# Fitting a nanobody to the strand and helix of a DUF5395 protein

This site posed a problem of mixed chemistry. Its strands put hydrophobic side chains among charges of both signs, and a neighbouring helix added serines and glutamates. A binder had to cover the greasy parts without burying a charge that had no partner.

The target was a DUF5395 family protein from Rhodospirillales, possibly just one domain of it: MKSDIDMIISHDGEKWIARNDSIAVEGRSFPELDANLVESLRESGRYDGSRLTVFMGFDITTIPSWIHQYAPHYFNRYVHVDV

The starting binder was a 126-residue nanobody (VHH): DVQLVESGGGLVQAGGSLRVSCAASGRTESIKLVGWFRQAPGKEREFVAAIIRVLGETYYADSVKGRFTISRDSAKNTVYLQMNSLKPEDTAVYYCAAAPNVLFDTLDKPRGYKYWGQGTQVTVSS

In silico complex, binder last:
């Protein structure tokens, strides 16, 4: 699947963080994270009216090792957003 | 909505130190980025430093790296700029600014910030 935007997702113990070279967003849940992502994309002014696919790739080396056993789906997520 | 109030400006001799503060009130939970800008007479407002809430990362203009430190006290909704080894060319009105979004291509530009304080004067004399 091809994405319009690539990001790296991590968790700091309290919240999810998604970032790339252009933006950084956070959320205590995936719905909150995704809502904040949409807001940031709108504020950037670069994606007006676009339907975008955002790839959020886990970097397992940035996630604490203890969480590996509790999150069977460390794998990448795709988010479809209307900006 | 969000109000920003700077304090701590004043007159200081070259080589001295000063700490300015930016207190936020209102809907402070929406603030994801805080920056400091400064404006000397006859010059454009220039970026000084910024701090993002995500991982506490900090950014500095080359002209202040190693001398200035930005920090945040989340409990007080306050961001500080510690200015050491001050020079007369640091003389300016220092403005606190905040944004609900972190956009790295405008992090060092005034247009990347939605809320602004009224400024605090810092004067460095020889």

All structures and changes in binding here were computed, and none was measured. Numbering runs sequentially along each chain rather than by an antibody scheme. Each step was compared with the template, meaning the best design so far.

At the start, the binder's CDR3 reached the target's S22–A24 stretch and the helix carrying S40, E43 and S44. CDR2 met the target's strand residues I17, R19 and E26, with K32 of CDR1 also touching E26.

## Step 1: L103R

L103R seemed to hurt predicted binding badly. The CDR3 leucine had rested against target I23, E43 and S44, whereas the arginine variant could not be placed reliably. Target E43 might look like an inviting partner, but the position probably needed hydrophobic contact with I23 more than a charge.

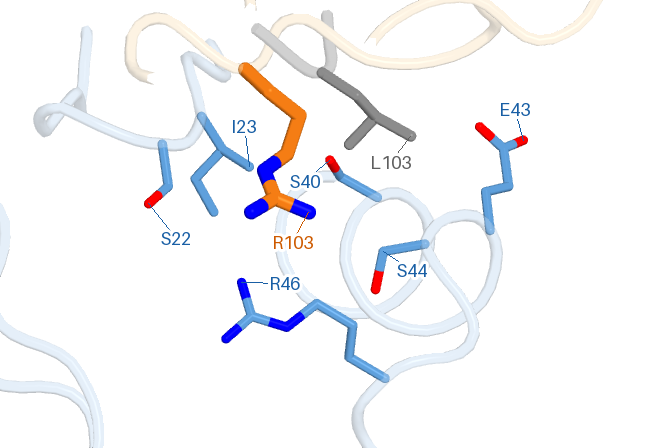
L103R near target I23, E43 and S44, with the old side chain gray, the new one orange and target residues blue. The close-ups each come from a single predicted structure, whose polar contacts are dashed; the discussion ignores those that don't recur across predictions.

## Step 2: N101H + F104N

This pair was predicted to be very unfavorable. In CDR3, N101 had hydrogen-bonded to target S40, while F104 covered R19 and D21–A24 and made a backbone hydrogen bond to S22. No dependable complex emerged. Losing the broad aromatic surface was a plausible cause, though the substitutions were not separated.

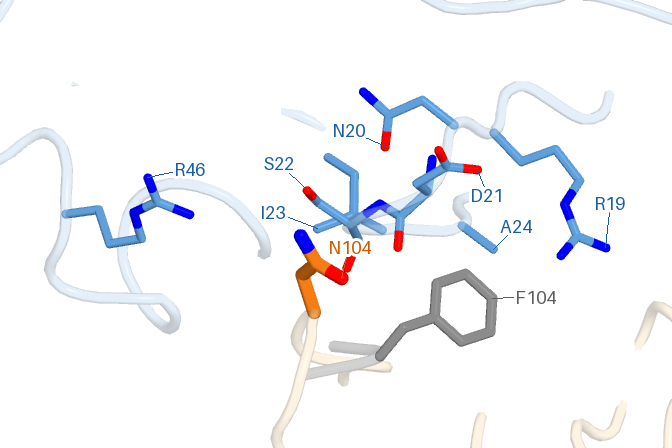
F104N laid onto the earlier design's pose, beside target R19 and D21–A24.

## Step 3: F104W

Placed in the template, F104W shifted computed binding sharply for the worse. The pose became uncertain even though the residue stayed aromatic. The larger indole may not have fitted where phenylalanine lay, between target R19 and the S22–A24 stretch.

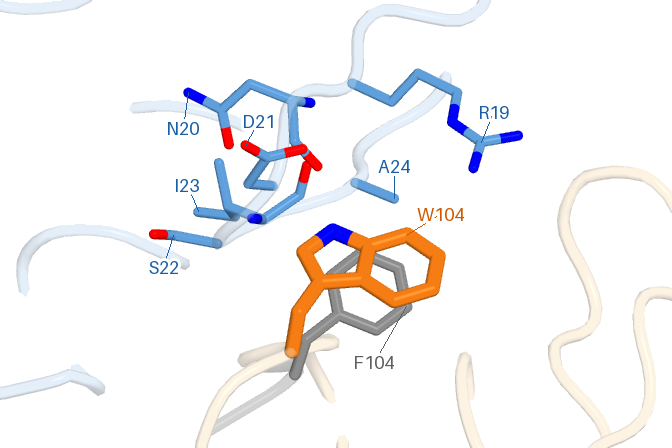
F104W beside target R19, S22, I23 and A24.

## Step 4: E57V + L103K

These substitutions appeared to damage modelled binding severely, leaving no trustworthy pose. Valine could not reproduce the salt bridge from CDR2's E57 to target R19, and lysine brought another charge to the leucine's place by target I23. Either could have been responsible.

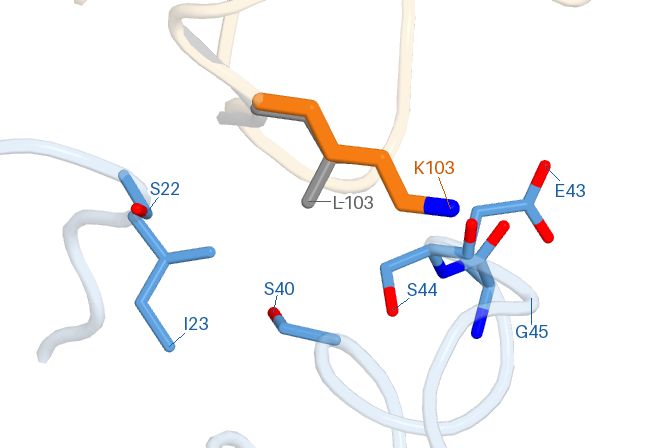
L103K laid onto the earlier design's pose, near target I23, E43 and S44.

## Step 5: E57T + V102R

The combination was strongly unfavorable in the prediction. CDR3's V102 had touched target A24 and hydrogen-bonded to it backbone to backbone, much as paired strands do. The variant had no convincing placement. A long cation may have suited that contact poorly, but E57's charge was removed too.

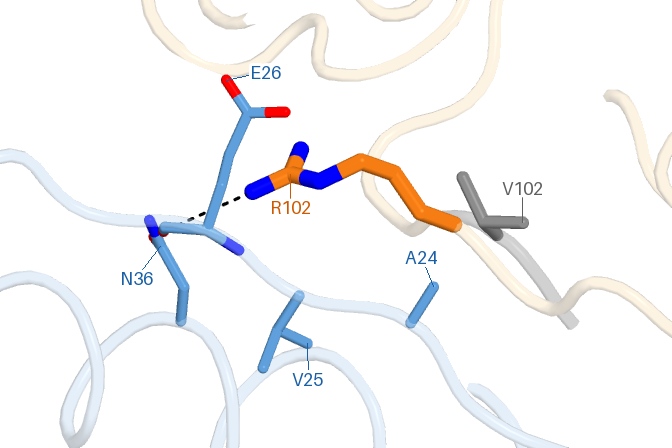
V102R near target A24, V25 and E26.

## Step 6: V54A + N101R

Together these moved predicted binding in an unfavorable direction. In CDR2, A54 kept valine's contact with target I17 but lost E26. R101 reached target E39 and formed a salt bridge with E43, giving up the hydrogen bond to S40. Binder L55 also gained contact with target R19, and binder D105 paired with target R46. The added salt bridges apparently did not repay the losses.

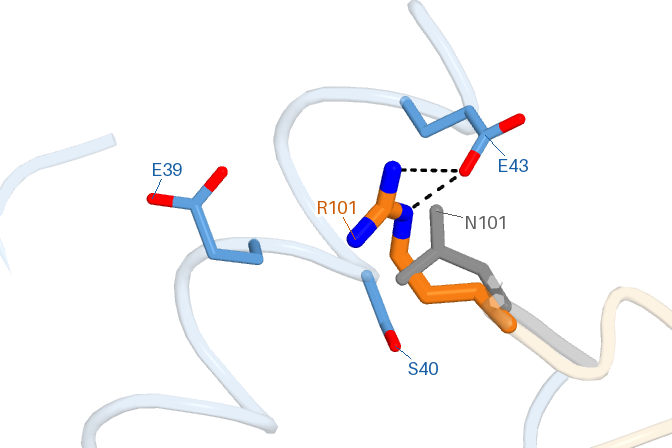
N101R beside target E39, S40 and E43.

## Step 7: A99G + V102I

This CDR3 pair seemed to help computed binding and became the template. Position 99 had no persistent target contact before or after. I102 preserved both the backbone bond and the contact with target A24, while binder L103 picked up target S40 and binder D105 paired with target R46. Isoleucine may have filled the space better, or glycine may have let the loop settle; neither was tested alone.

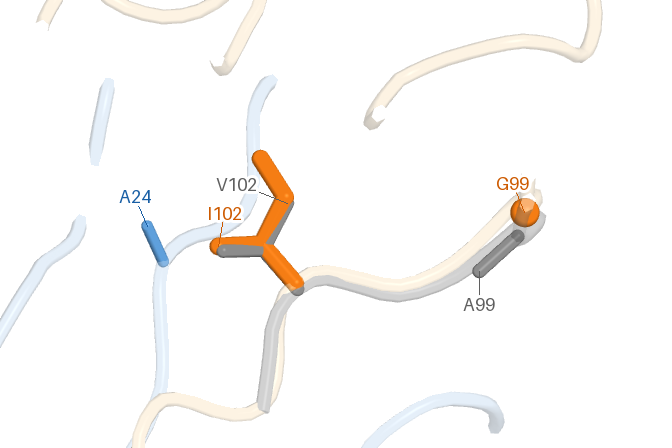
V102I and A99G, shown with target A24.

## Step 8: L55D

L55D was favorable for predicted binding and was carried forward. This CDR2 position exchanged a hydrophobic contact with target I17 for a salt bridge with R19, which binder E57 had engaged in the starting design. Binder V54 also lost touch with I17. Pairing with the arginine was presumably worth more than the lost packing.

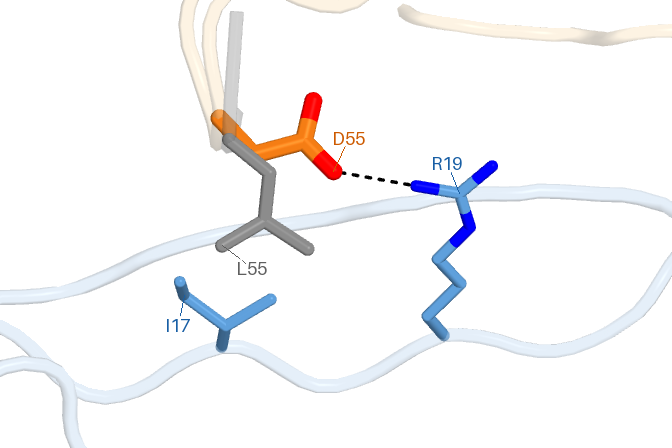
L55D beside target I17 and R19.

## Step 9: D55I

In the new template, D55I pushed modelled binding far in the unfavorable direction. Binder residues 54 and 55 regained target I17, and binder K32 formed a salt bridge with target E26, but the bridge from 55 to R19 disappeared. This supported the inference that aspartate's pairing mattered more here than hydrophobic coverage.

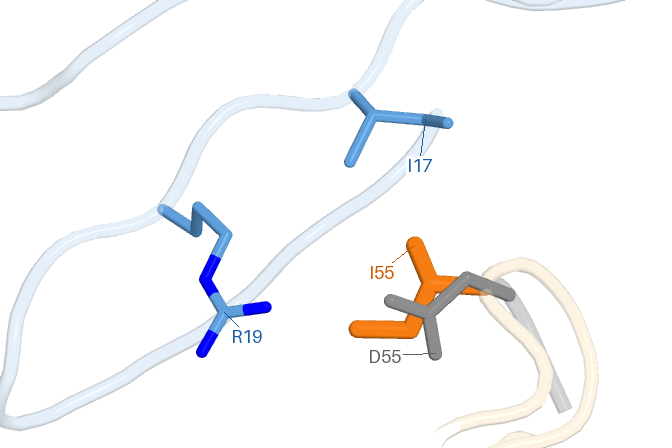
D55I beside target I17 and R19.

## Step 10: R53H + N101H

The two histidines appeared to improve predicted binding, and both entered the template. In CDR2, H53 replaced arginine's salt bridge to target E26 with a hydrogen bond and close contact. H101 retained the bond to target S40 and the contact with E43, and extended to E39. Binder V54 recovered target I17, while the D105 bridge to target R46 was lost.

Compact rings able both to pack and to hydrogen-bond may have suited these acidic surfaces, although the credit could not be divided. Seeing H101 accommodated also made F104N the likelier problem in step 2.

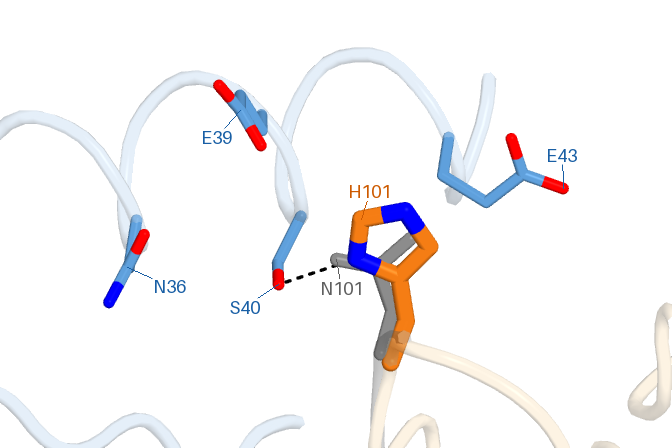
N101H beside target E39, S40 and E43.

## Step 11: Y59D + L103M

This pair was highly unfavorable for computed binding. CDR2's Y59 had only grazed target R19, and aspartate found no lasting partner. M103 touched the target helix at S40, E43 and S44 but missed I23. Binder V54 also lost its contact with target A24 and a backbone hydrogen bond to K15, both present in the template. Hydrophobicity alone may not have been enough at 103, though Y59D could have contributed.

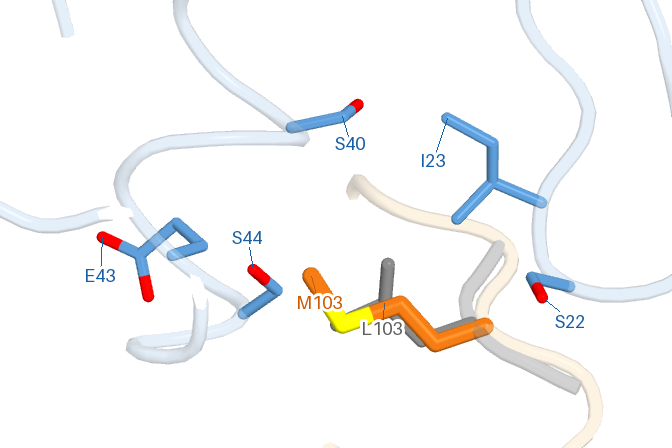
L103M near target I23, S40, E43 and S44.

## Step 12: I52F + L103N

Adding these to the template shifted predicted binding steeply downward, and the complex could not be modelled with confidence. I52 in CDR2 had just brushed target R19, so a ring there might have crowded the interface. Asparagine at 103 resembled leucine in size but offered target I23 a polar amide.

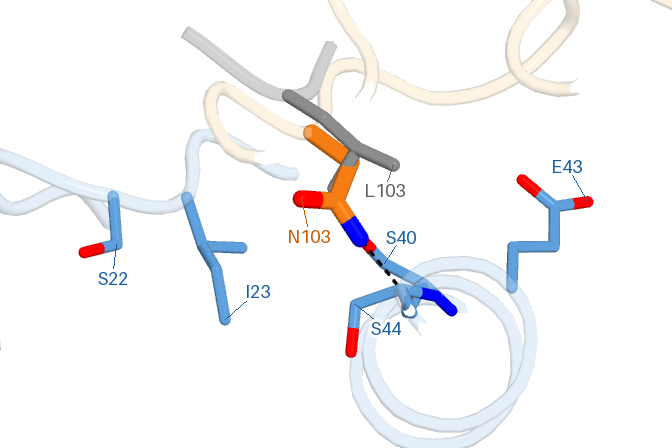
L103N near target I23, E43 and S44.

## Step 13: I102F + L103V

These neighbouring substitutions seemed to do major harm to modelled binding, with no reliable pose remaining. They enlarged the side chain against target A24 and shortened the one reaching I23 and the helix. Either could have disturbed CDR3's backbone pairing with the target.

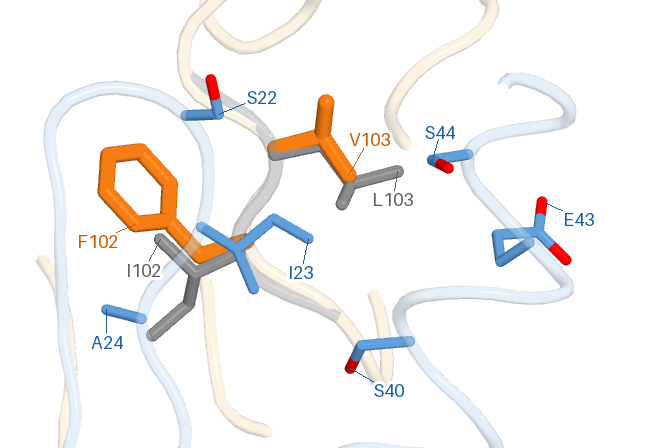
L103V and I102F laid onto the earlier design's pose, near target I23, A24, E43 and S44.

## Step 14: K32P + L103G

The prediction for this pair was very unfavorable, and the binder's position was unresolved. Proline replaced the CDR1 lysine that had touched target E26 and could also have strained the loop. Glycine left no side chain to fill the space between target I23 and the helix.

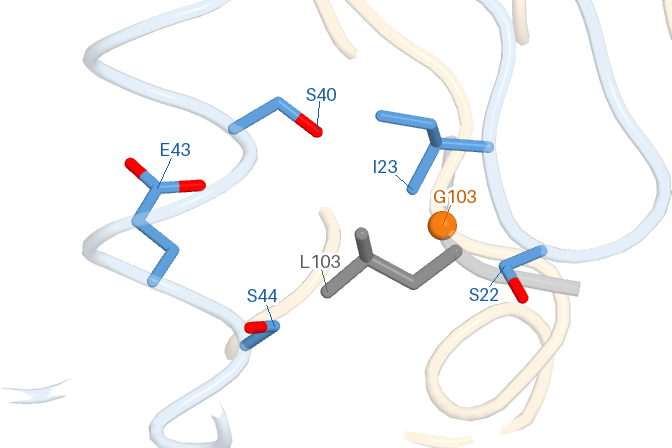
L103G near target I23, E43 and S44.

## Step 15: Y59L + L103V

In the template, these substitutions caused a large unfavorable shift in computed binding. L59 had no stable target contact, and V103 kept target I23 and S44 but no longer reached E43. Binder H53 lost its hydrogen bond to target E26, and V54 lost K15 and A24. The bridge from binder D105 to target R46 returned without rescuing the design. Valine may have been too short, but the losses in CDR2 could equally have come from Y59L.

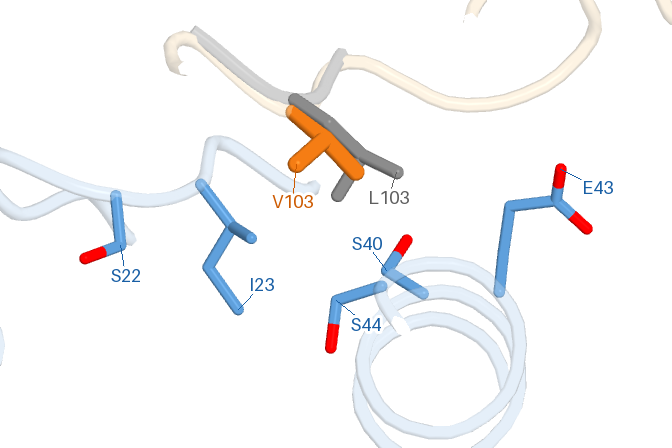
L103V near target I23, E43 and S44.

## Step 16: V54R + I102D

This pair seemed to weaken predicted binding greatly and gave no credible complex. Binder V54 had nestled against target I17, A24 and E26, and I102 had also touched A24. Both substitutions put charge onto that largely hydrophobic patch, probably at a high cost in shedding water.

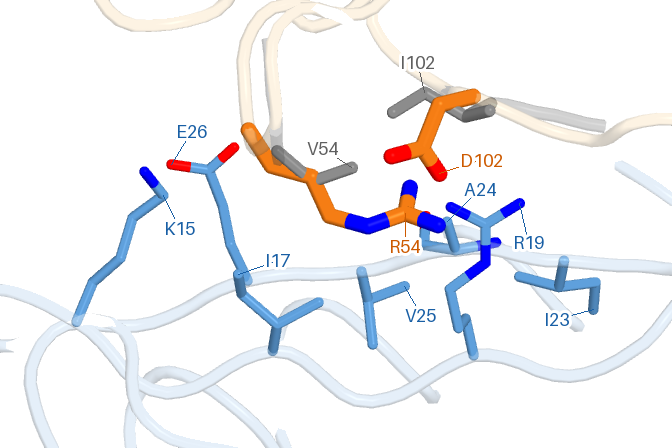
V54R and I102D laid onto the earlier design's pose, near target I17, A24 and E26.

## Step 17: V54D

V54D alone was strongly unfavorable for modelled binding. The pose became unreliable, so even the backbone bond to target K15 could not be confirmed. Aspartate had helped one position along, but here it would have faced target I17, A24 and the like-charged E26, a likely mismatch.

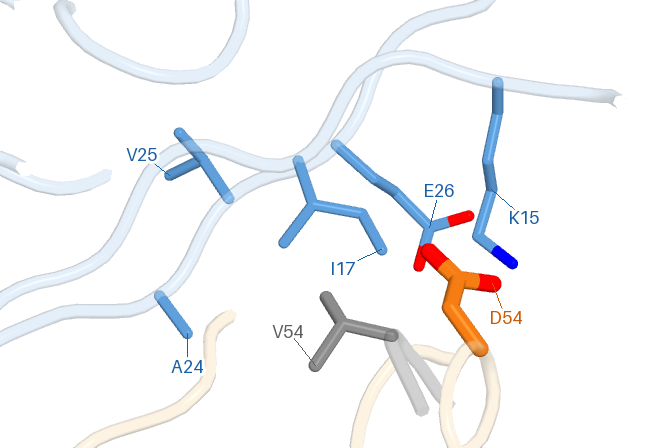
V54D laid onto the earlier design's pose, near target K15, I17, A24 and E26.

## Step 18: D55E + F104Y

Introduced together, these shifted predicted binding unfavorably. E55 still formed a salt bridge with target R19. Y104 kept the backbone bond to target S22 and the contacts along S22–A24, added D21, and hydrogen-bonded to R19 instead of resting against it. Binder D105 paired with target R46, but V54 lost K15, A24 and E26. The extra polar contacts may have come at the expense of CDR2's fit.

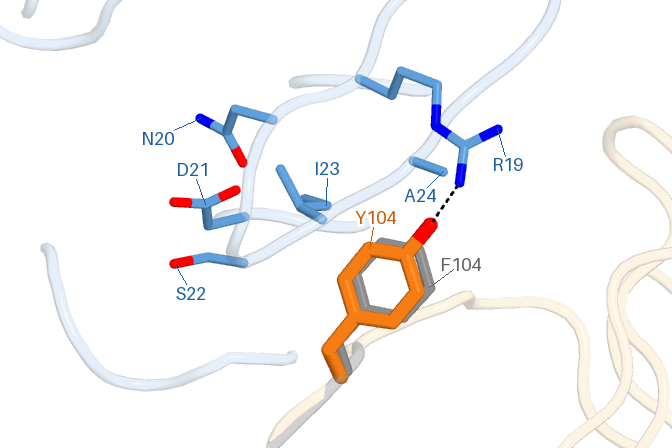
F104Y beside target R19 and D21–A24.

## Step 19: D55E

By itself, D55E also seemed to hurt computed binding. Glutamate held no consistent target contact, and binder V54 again lost target K15 and A24. Both E55 variants thus loosened V54, whether or not the R19 bridge survived, suggesting that the extra methylene disturbed the loop's seating. F104Y was therefore not needed to explain the previous decline.

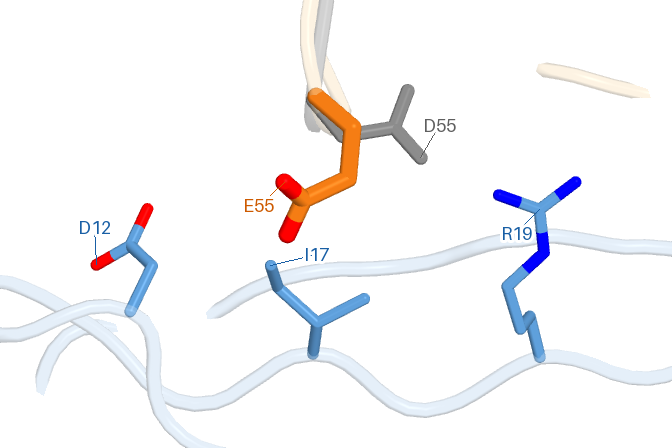
D55E near target D12, I17 and R19.

## The resulting design

The best design was the template from step 10, carrying R53H + L55D + A99G + N101H + V102I. It had a confidently modelled interface and was predicted to bind far better than the start.

Its sequence was: DVQLVESGGGLVQAGGSLRVSCAASGRTESIKLVGWFRQAPGKEREFVAAIIHVDGETYYADSVKGRFTISRDSAKNTVYLQMNSLKPEDTAVYYCAAGPHILFDTLDKPRGYKYWGQGTQVTVSS

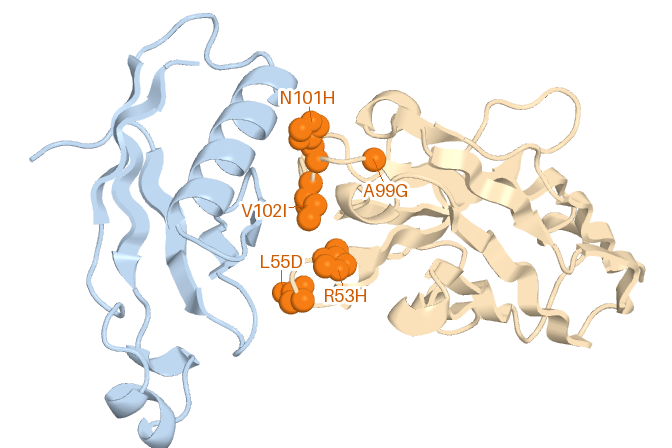
The final complex, with the target pale blue, the binder pale orange and side chains that differ from the start as orange spheres.

## What this target wants from a binder

The predictions favored a hydrophobic CDR3 core, held by backbone hydrogen bonds from binder 102 to target A24 and from 104 to S22. The preferred side chains were isoleucine at 102, leucine at 103 between target I23 and the helix, and phenylalanine at 104. Every variant replacing L103 fared far worse, although only arginine was tested alone.

In CDR2, they favored valine at 54 against target I17 and A24, with aspartate at 55 and glutamate at 57 paired to target R19. Histidines at 53 and 101, introduced together, suited target E26 and the helix around S40, while binder K32 kept its contact with E26. Glycine at 99 came along with I102, and its own contribution remained unknown.

The predictions argued against charge in the hydrophobic positions, tryptophan at 104, and either isoleucine or the longer glutamate at 55. They also gave little reason to chase salt bridges for their own sake, since the one to target R46 appeared in both better and worse designs and was absent from the best.